Engineer: A tryptophan sits on the helical side of this site, with a strand running alongside. The target is an archaeal HTH asnC-type domain-containing protein: MNMSNIDSLDRGILAVLRENGRAAYVEIAKSVGVTERTVRTRMKKLEDDGVIRGYTVRESGIGLSALIRMKVGPGTEIGTLAGEFSGWVGVESVYEISGEADLIAIVHVDDTAGLRNMLDKMWLAAPGDISSTQTELVLEQY

The starting design is a 72-residue minibinder: SVEAQHRRAEEASERITDPREALALAEKQERRVEELERPAQGNPELLEEYIRALEVKIFAIRRYRELVAENQ

Structure prediction before any mutation:
């Protein structure tokens, strides 16, 4: 993936959207000190270039949330595995990380059975690729 | 800590050399998972125990598969 060439204005626009993904272009323009037309042009560029990959929500959990750390075995295609997991219902995001674990997934499920099914599915989808998991329950999100 | 519990489960599973023992451990943990699945909902202490039983079950199943493959 080519690195996008973004400037400080683009970063300012992204900062506003991180706080409010539904910010109107006029409010973004006021916040970053440019015209609404300029924001519209930059938003199109950011979306077309794939810098903005999409939009999502932050929800108050009514079920369980967990961080699932994974170690993978030798020869595992980590990007392929992470890409597959990142598309699953209930998986918010998957990060390749430094340190003792190789991947961390942030997951949201309805209940304890949902958590079991998520773990089982990860292990079944990648037979021989995952060598261990370590699951941390999210007690609270602020 | 969840990290310490994970490490202990890995160490215990790796000491098993008989596939029947690995399977017995997996079955024990599966029963524990079934016992806890409903009452752990809404109870953080039981949730931690539930998660640990799940992790030990998974390690035991992996160990079973390794031991069976060794006998091919």
């Amino acid at each position: 993936m080519n690195m996008s060439n973004i400037d400080s204005l683009d970063r300012g626009i992204l900062a506003v959207l991180r706080e409010n993904g539904r910010a109107a272009y006029v409010e973004i323009a006021k916040s970053v000190g440019v015209t609404e037309r300029t924001v519209r042009t930059r938003m199109k560029k950011l979306e077309d270039d794939g810098v903005i990959r999409g939009y999502t929500v932050r929800e108050s959990g009514i079920g369980l949330s967990a961080l699932i750390r994974m170690k993978v075995g030798p020869g595992t295609e980590i990007g392929t595995l992470a890409g597959e997991f990142s598309g699953w219902v209930g998986v918010e995001s998957v990060y390749e990380i430094s340190g003792e674990a190789d991947l961390i997934a942030i997951v949201h499920v309805d209940d304890t059975a949902g958590l079991r099914n998520m773990l089982d599915k990860m292990w079944l989808a990648a037979p021989g690729d995952i060598s261990s998991t370590q699951t941390e329950l999210v007690l609270e999100q602020y | 800590s969840v990290e310490a519990q994970h490490r202990r489960a890995e160490e215990a599973s790796e000491r098993i050399t008989d596939p029947r023992e690995a399977l017995a451990l997996a079955e024990k943990q599966e029963r524990r998972v079934e016992e806890l699945e409903r009452p752990a909902q809404g109870n953080p202490e039981l949730l931690e125990e539930y998660i640990r039983a799940l992790e030990v079950k998974i390690f035991a199943i992996r160990r079973y598969r390794e031991l069976v493959a060794e006998n091919q």

Analyst: All the structures and binding effects we discuss are predicted by computation, and none is measured.

Engineer: The first step is E55D. Binder Glu55, in helix 3, touches target Gln134 and hydrogen-bonds to Thr135. Is the variant a stronger or weaker candidate?

Analyst: Stronger, the prediction suggests, so it becomes the template, the design that further substitutions build on. Asp55 keeps the bonds to target Thr135's side chain and backbone and adds one to Thr133. Binder Leu54, Ile58 and Ile61 also gain contacts, so the shorter side chain probably lets the helix settle closer.

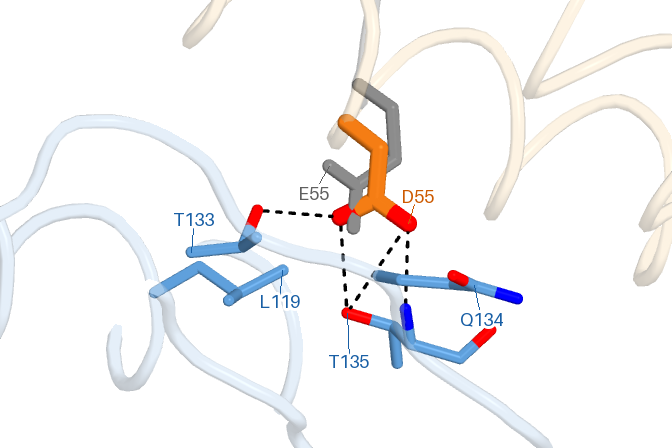
E55D, with the old side chain gray, the new one orange, and target Leu119, Thr133, Gln134 and Thr135 blue. Here and below, any dashes link polar atoms that lie close in one sampled model; the text counts only contacts that most of the models share.

Engineer: D55A replaces that aspartate, bonded to target Thr133 and Thr135. Is it an improvement?

Analyst: No, a large predicted regression, with no reliable pose. Alanine's side chain cannot hydrogen-bond, which likely detaches the helix from the strand.

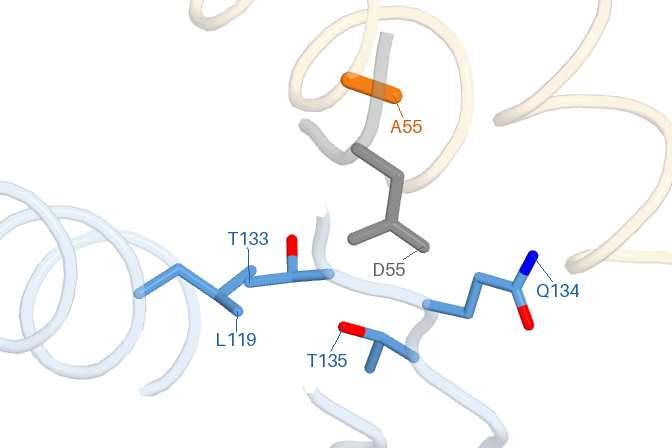
D55A beside target Thr133, Gln134 and Thr135.

Engineer: Binder Tyr50, in helix 3, rests on target Thr112 and bonds to its backbone. Is Y50Q better, worse or a tie?

Analyst: Far worse, as modelled, and the binder's placement becomes uncertain. Glutamine can hydrogen-bond, but presumably lacks the ring's reach and packing surface.

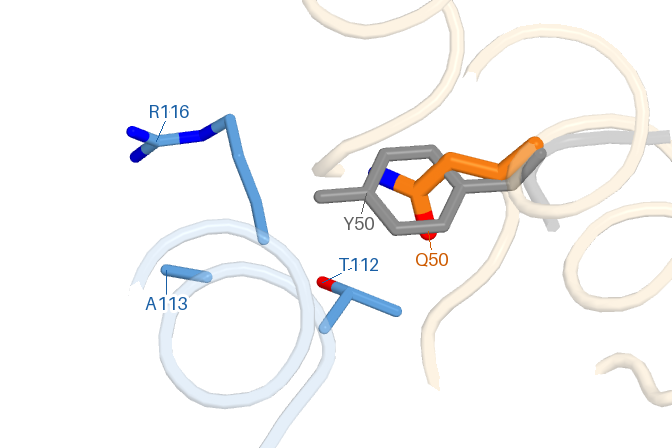
Y50Q overlaid on the template's pose, near target Thr112, Ala113 and Arg116.

Engineer: Binder Glu37, in helix 2, forms a salt bridge with target Arg116, touches Ala113 and bonds through its own backbone to Thr112. Will E37N engage the target more strongly?

Analyst: No, much less strongly by prediction, without a convincing complex. The shorter, neutral asparagine gives up the salt bridge, a likely cause.

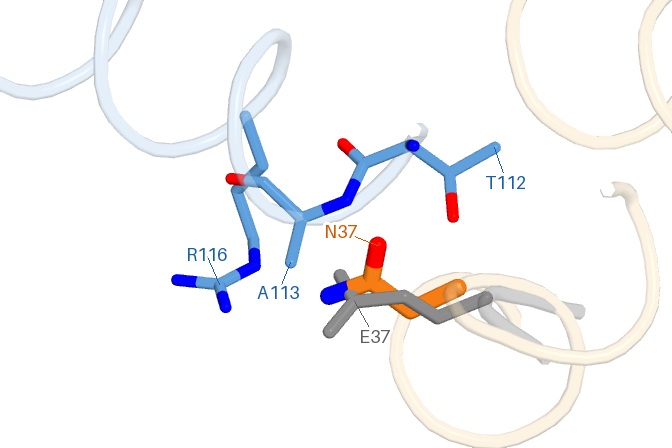
E37N overlaid on the template's pose, near target Thr112 and Arg116.

Engineer: Binder Gln41, in a loop, lies against target Asp111 and bonds to Thr112's backbone. Is Q41A stronger or weaker?

Analyst: Much weaker, the prediction says, and no clear pose emerges. Alanine cannot supply that side-chain hydrogen bond, which may secure the loop.

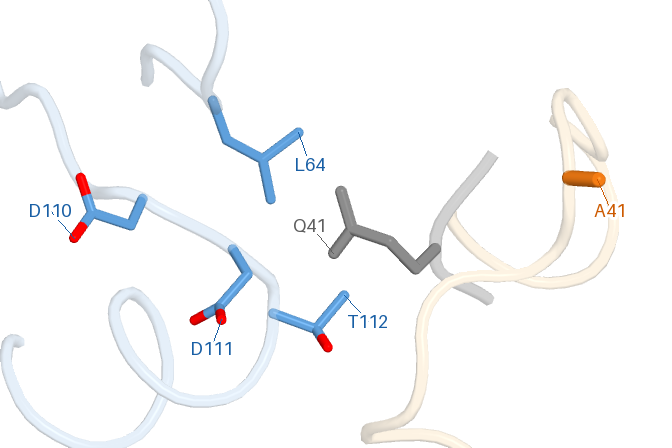
Q41A overlaid on the template's pose, near target Asp111 and Thr112.

Engineer: Binder Ile51, in helix 3, nestles among target Leu115, Thr135 and Leu137. Does I51W improve binding?

Analyst: No, computed binding falls sharply, and the pose is unresolved. Tryptophan is probably too bulky for this largely hydrophobic patch.

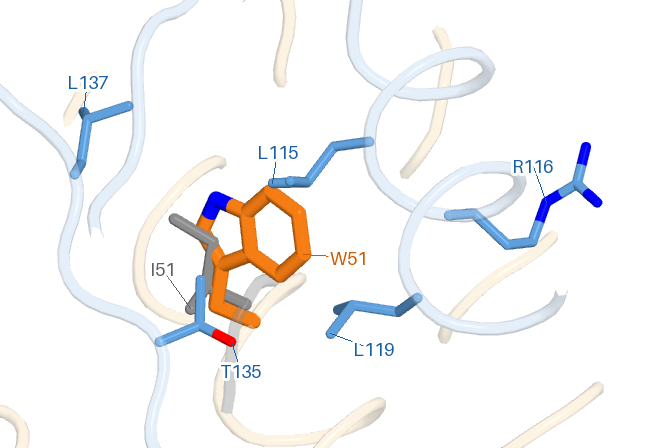
I51W overlaid on the template's pose, near target Leu115, Thr135 and Leu137.

Engineer: E37Q changes the glutamate paired with target Arg116 to its amide. Better, worse or tie?

Analyst: Far worse in prediction, with no dependable placement. Glutamine preserves the length, so the missing charge looks responsible.

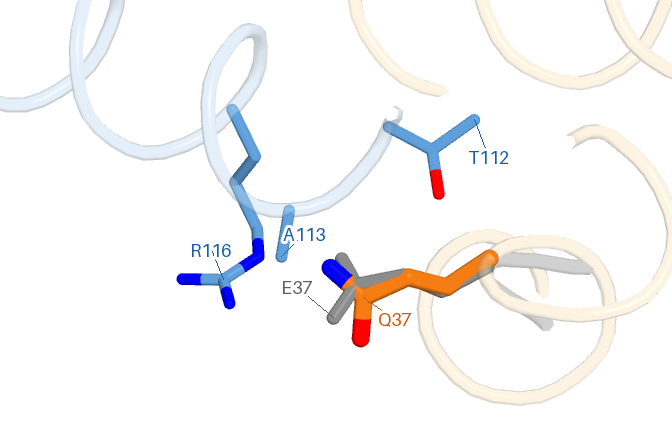
E37Q overlaid on the template's pose, near target Ala113 and Arg116.

Engineer: Binder Leu54, in helix 3, lies against target Leu115, Arg116 and Leu119. Will L54Q bind more strongly?

Analyst: No, it is expected to bind far less strongly, and finds no credible pose. Burying a polar amide against leucines likely costs hydrogen bonds to water without replacing them.

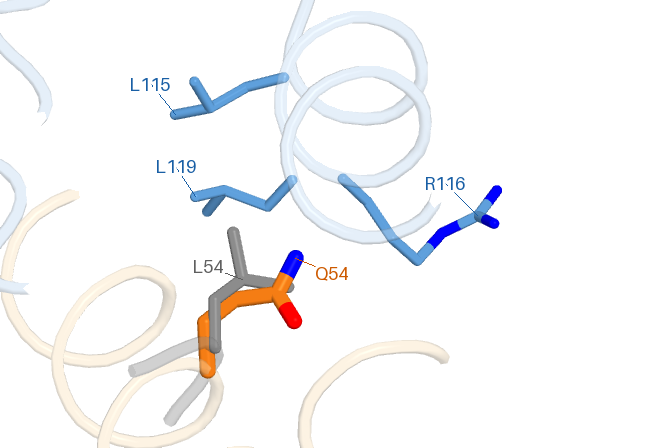
L54Q overlaid on the template's pose, near target Leu115, Arg116 and Leu119.

Engineer: Binder His6, in helix 1, touches target Gln134 and bonds to Thr133's backbone. Would H6E be stronger or weaker?

Analyst: Weaker, as computed. Glu6 makes no lasting contact, and binder Arg62 loses its bond to target Ser131's backbone. Perhaps glutamate cannot replace histidine as a hydrogen-bond donor.

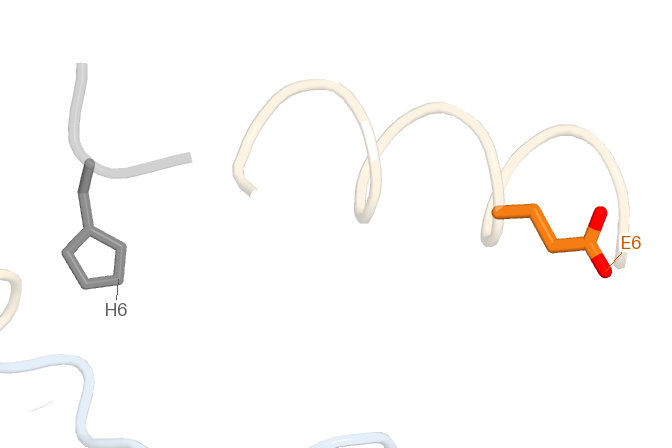
H6E, with the template overlaid on the variant's pose and no target residue close enough to draw.

Engineer: Q41D replaces the loop glutamine that meets target Asp111 and Thr112. An improvement?

Analyst: No, a steep predicted regression. Asp41 still bonds to target Thr112, but puts negative charge beside Asp111, and the binder's Arg62 bond to Ser131 disappears. Repulsion probably outweighs the hydrogen bonding.

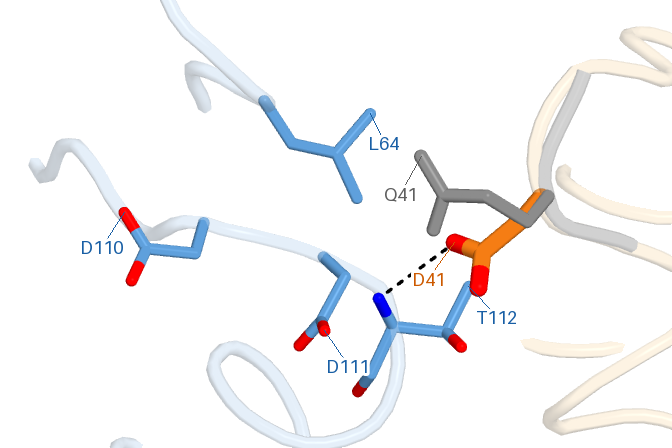
Q41D beside target Asp110, Asp111 and Thr112.

Engineer: How would you tag L54F, at the leucine touching target Leu115, Arg116 and Leu119: better, worse or tie?

Analyst: Worse, by a wide computed margin. Phe54 retains only target Leu119. Binder Glu30 and Val33 pick up target Arg116, but binder Asp55 loses its bonds to Thr133 and the Thr135 backbone. The ring seems to shift the binder off the strand.

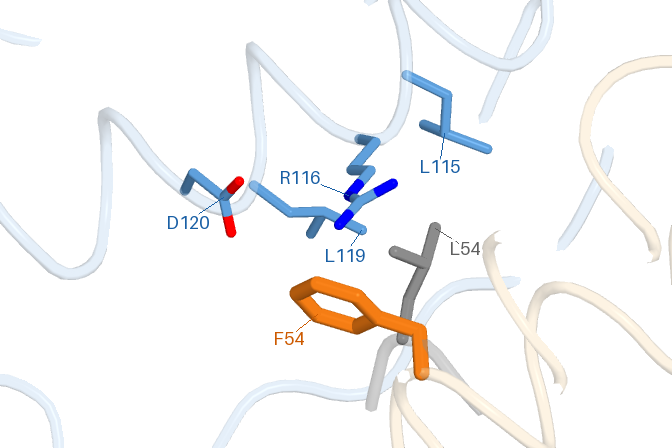
L54F beside target Leu115, Arg116 and Leu119.

Engineer: Binder Arg62, in helix 3, touches target Ser131 and bonds to its backbone. Will R62K engage more strongly?

Analyst: No, far less strongly in the model. Lysine keeps both interactions and the charge, so the contacts don't explain the drop.

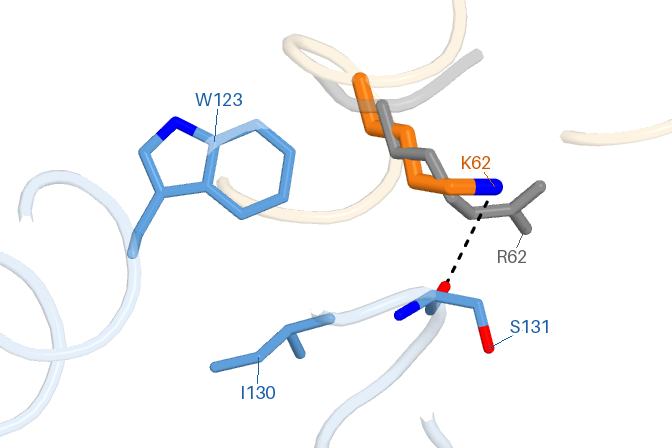
R62K beside target Trp123, Ile130 and Ser131.

Engineer: I51L swaps in an isomer where isoleucine meets target Leu115, Thr135 and Leu137. Stronger or weaker?

Analyst: Much weaker by prediction, with no trustworthy pose. Size and hydrophobicity hardly change, which suggests that where the side chain branches matters.

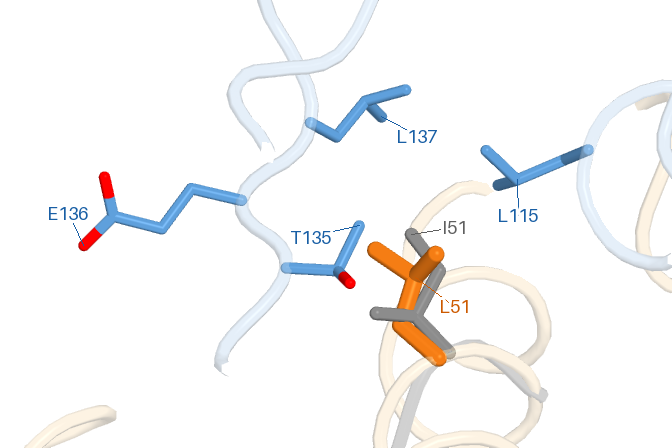
I51L beside target Leu115, Thr135 and Leu137.

Engineer: D55S puts serine in place of the aspartate bonded to target Thr133 and Thr135. Does that improve binding?

Analyst: No, modelled binding regresses badly, leaving the complex uncertain. A short hydroxyl probably cannot reproduce the carboxylate's network of bonds.

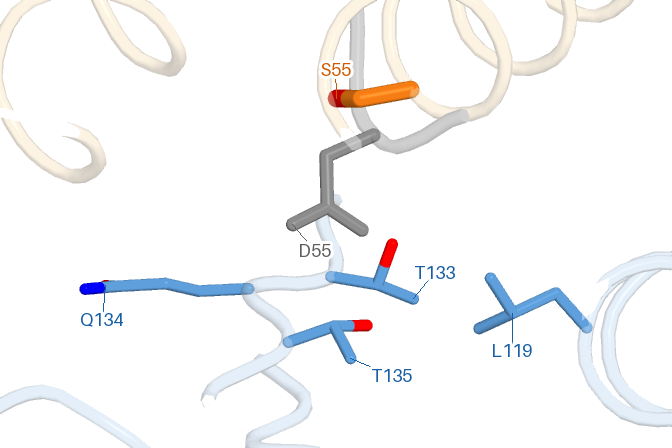
D55S beside target Thr133, Gln134 and Thr135.

Engineer: Binder Ile58, in helix 3, contacts target Leu119, Trp123 and Thr133. Is I58G better, worse or a tie?

Analyst: Better, as predicted, and it joins E55D in the template. Gly58 only grazes target Trp123, and binder Ile61 loses its contact with that ring. These losses don't explain the gain, though removing bulk may relieve crowding.

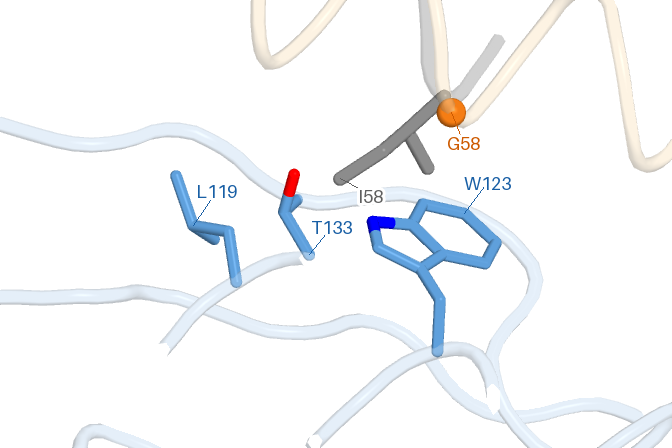
I58G beside target Leu119, Trp123 and Thr133.

Engineer: In this template, binder His6 just rests against target Gln134. Will H6N engage more strongly?

Analyst: No, about as strongly by prediction, so histidine stays. Asn6 keeps that contact, suggesting a neutral polar side chain is enough.

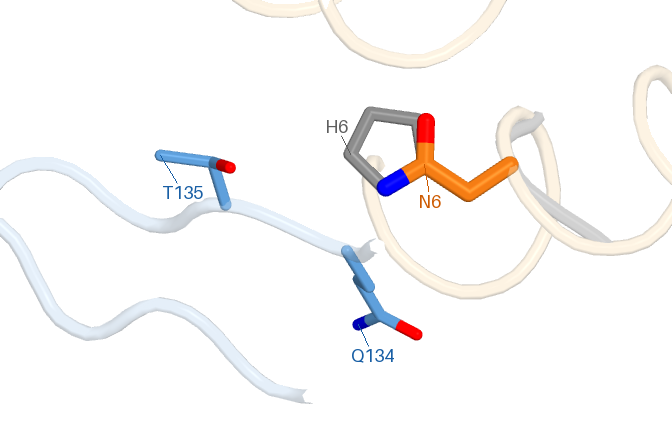
H6N beside target Gln134 and Thr135.

Engineer: E37P replaces the glutamate contacting target Thr112, Ala113 and Arg116. A stronger or weaker candidate?

Analyst: Far weaker, as modelled. Pro37 scarcely reaches target Thr112, binder Gln41 loses its contacts, and binder Leu47 leaves target Leu64. Binder His6 gains a backbone bond to target Thr133, while target Arg116 pairs with binder Glu30 but lies near the binder's positive Lys57. The lost Glu37 salt bridge likely matters again, and proline may also distort the helix.

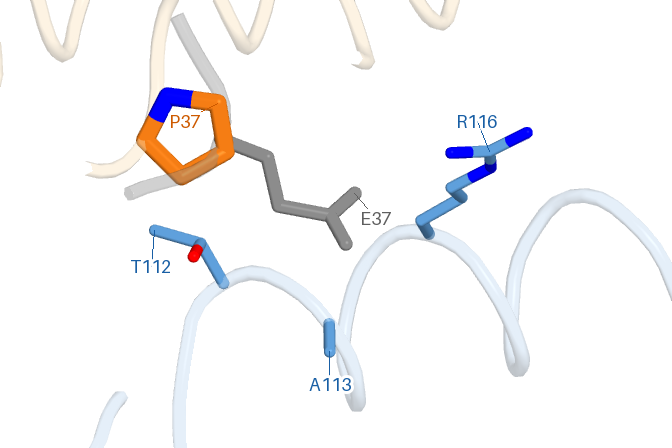
E37P beside target Thr112, Ala113 and Arg116.

Engineer: Binder Glu3, in helix 1, sits near the similarly charged target Glu136. Is E3R an improvement?

Analyst: No, predicted binding is neither better nor worse, and the template stands. Arg3 merely brushes target Gln134 and forms no salt bridge. The original repulsion apparently costs little.

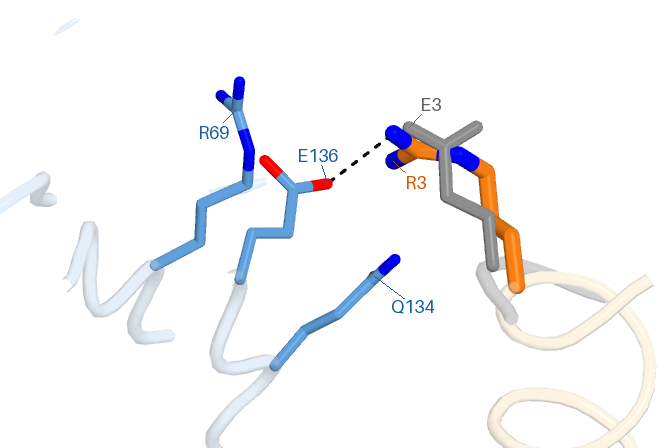
E3R beside target Arg69, Gln134 and Glu136.

Engineer: I51V shortens the isoleucine lying against target Leu115, Thr135 and Leu137. Better, worse or tie?

Analyst: A computed tie, so isoleucine remains. Val51 loses target Leu115 but keeps Thr135 and Leu137. Valine shares isoleucine's branch at the beta carbon, which leucine and tryptophan lack, so that shape may be what fits.

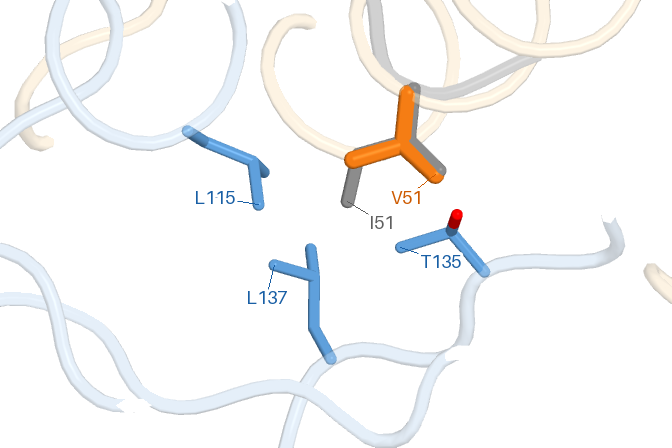
I51V beside target Leu115, Thr135 and Leu137.

Engineer: Which design is best overall?

Analyst: The one carrying E55D and I58G, which has a confidently modelled interface and is predicted to bind far better than the start: SVEAQHRRAEEASERITDPREALALAEKQERRVEELERPAQGNPELLEEYIRALDVKGFAIRRYRELVAENQ

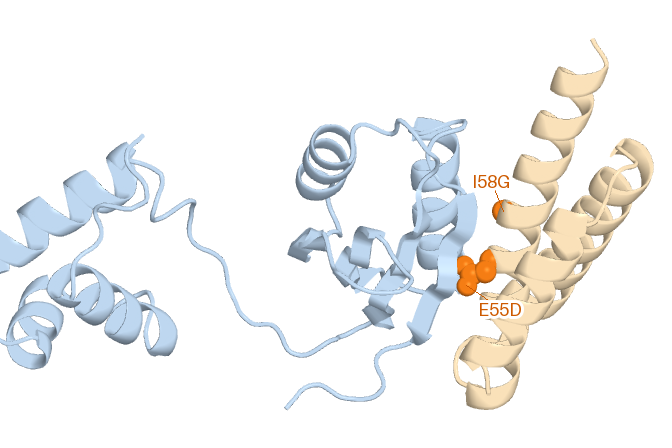
The final complex, with the target pale blue, the binder pale orange and the substitutions E55D and I58G marked by orange spheres.

Engineer: What does this target want from a binder?

Analyst: The predictions favor a helix fitted closely against the target's helix and strand. On the binder, that means aspartate at 55 for target Thr133 and Thr135, leucine at 54 for the hydrophobic patch, beta-branched isoleucine or valine at 51, and glycine over isoleucine at 58, near target Trp123.

Around that core, they favor binder Glu37 for its charge opposite target Arg116, binder Gln41 and Tyr50 for target Thr112's backbone, and binder Arg62 for target Ser131's. Helix 1 appears more tolerant, accepting arginine at 3 or asparagine at 6.

They disfavor aromatic bulk at binder positions 51 and 54, a polar amide at 54, alanine or serine at 55, neutral residues at 37, and negative charge at 6 or 41. Even the conservative I51L and R62K carry large predicted costs.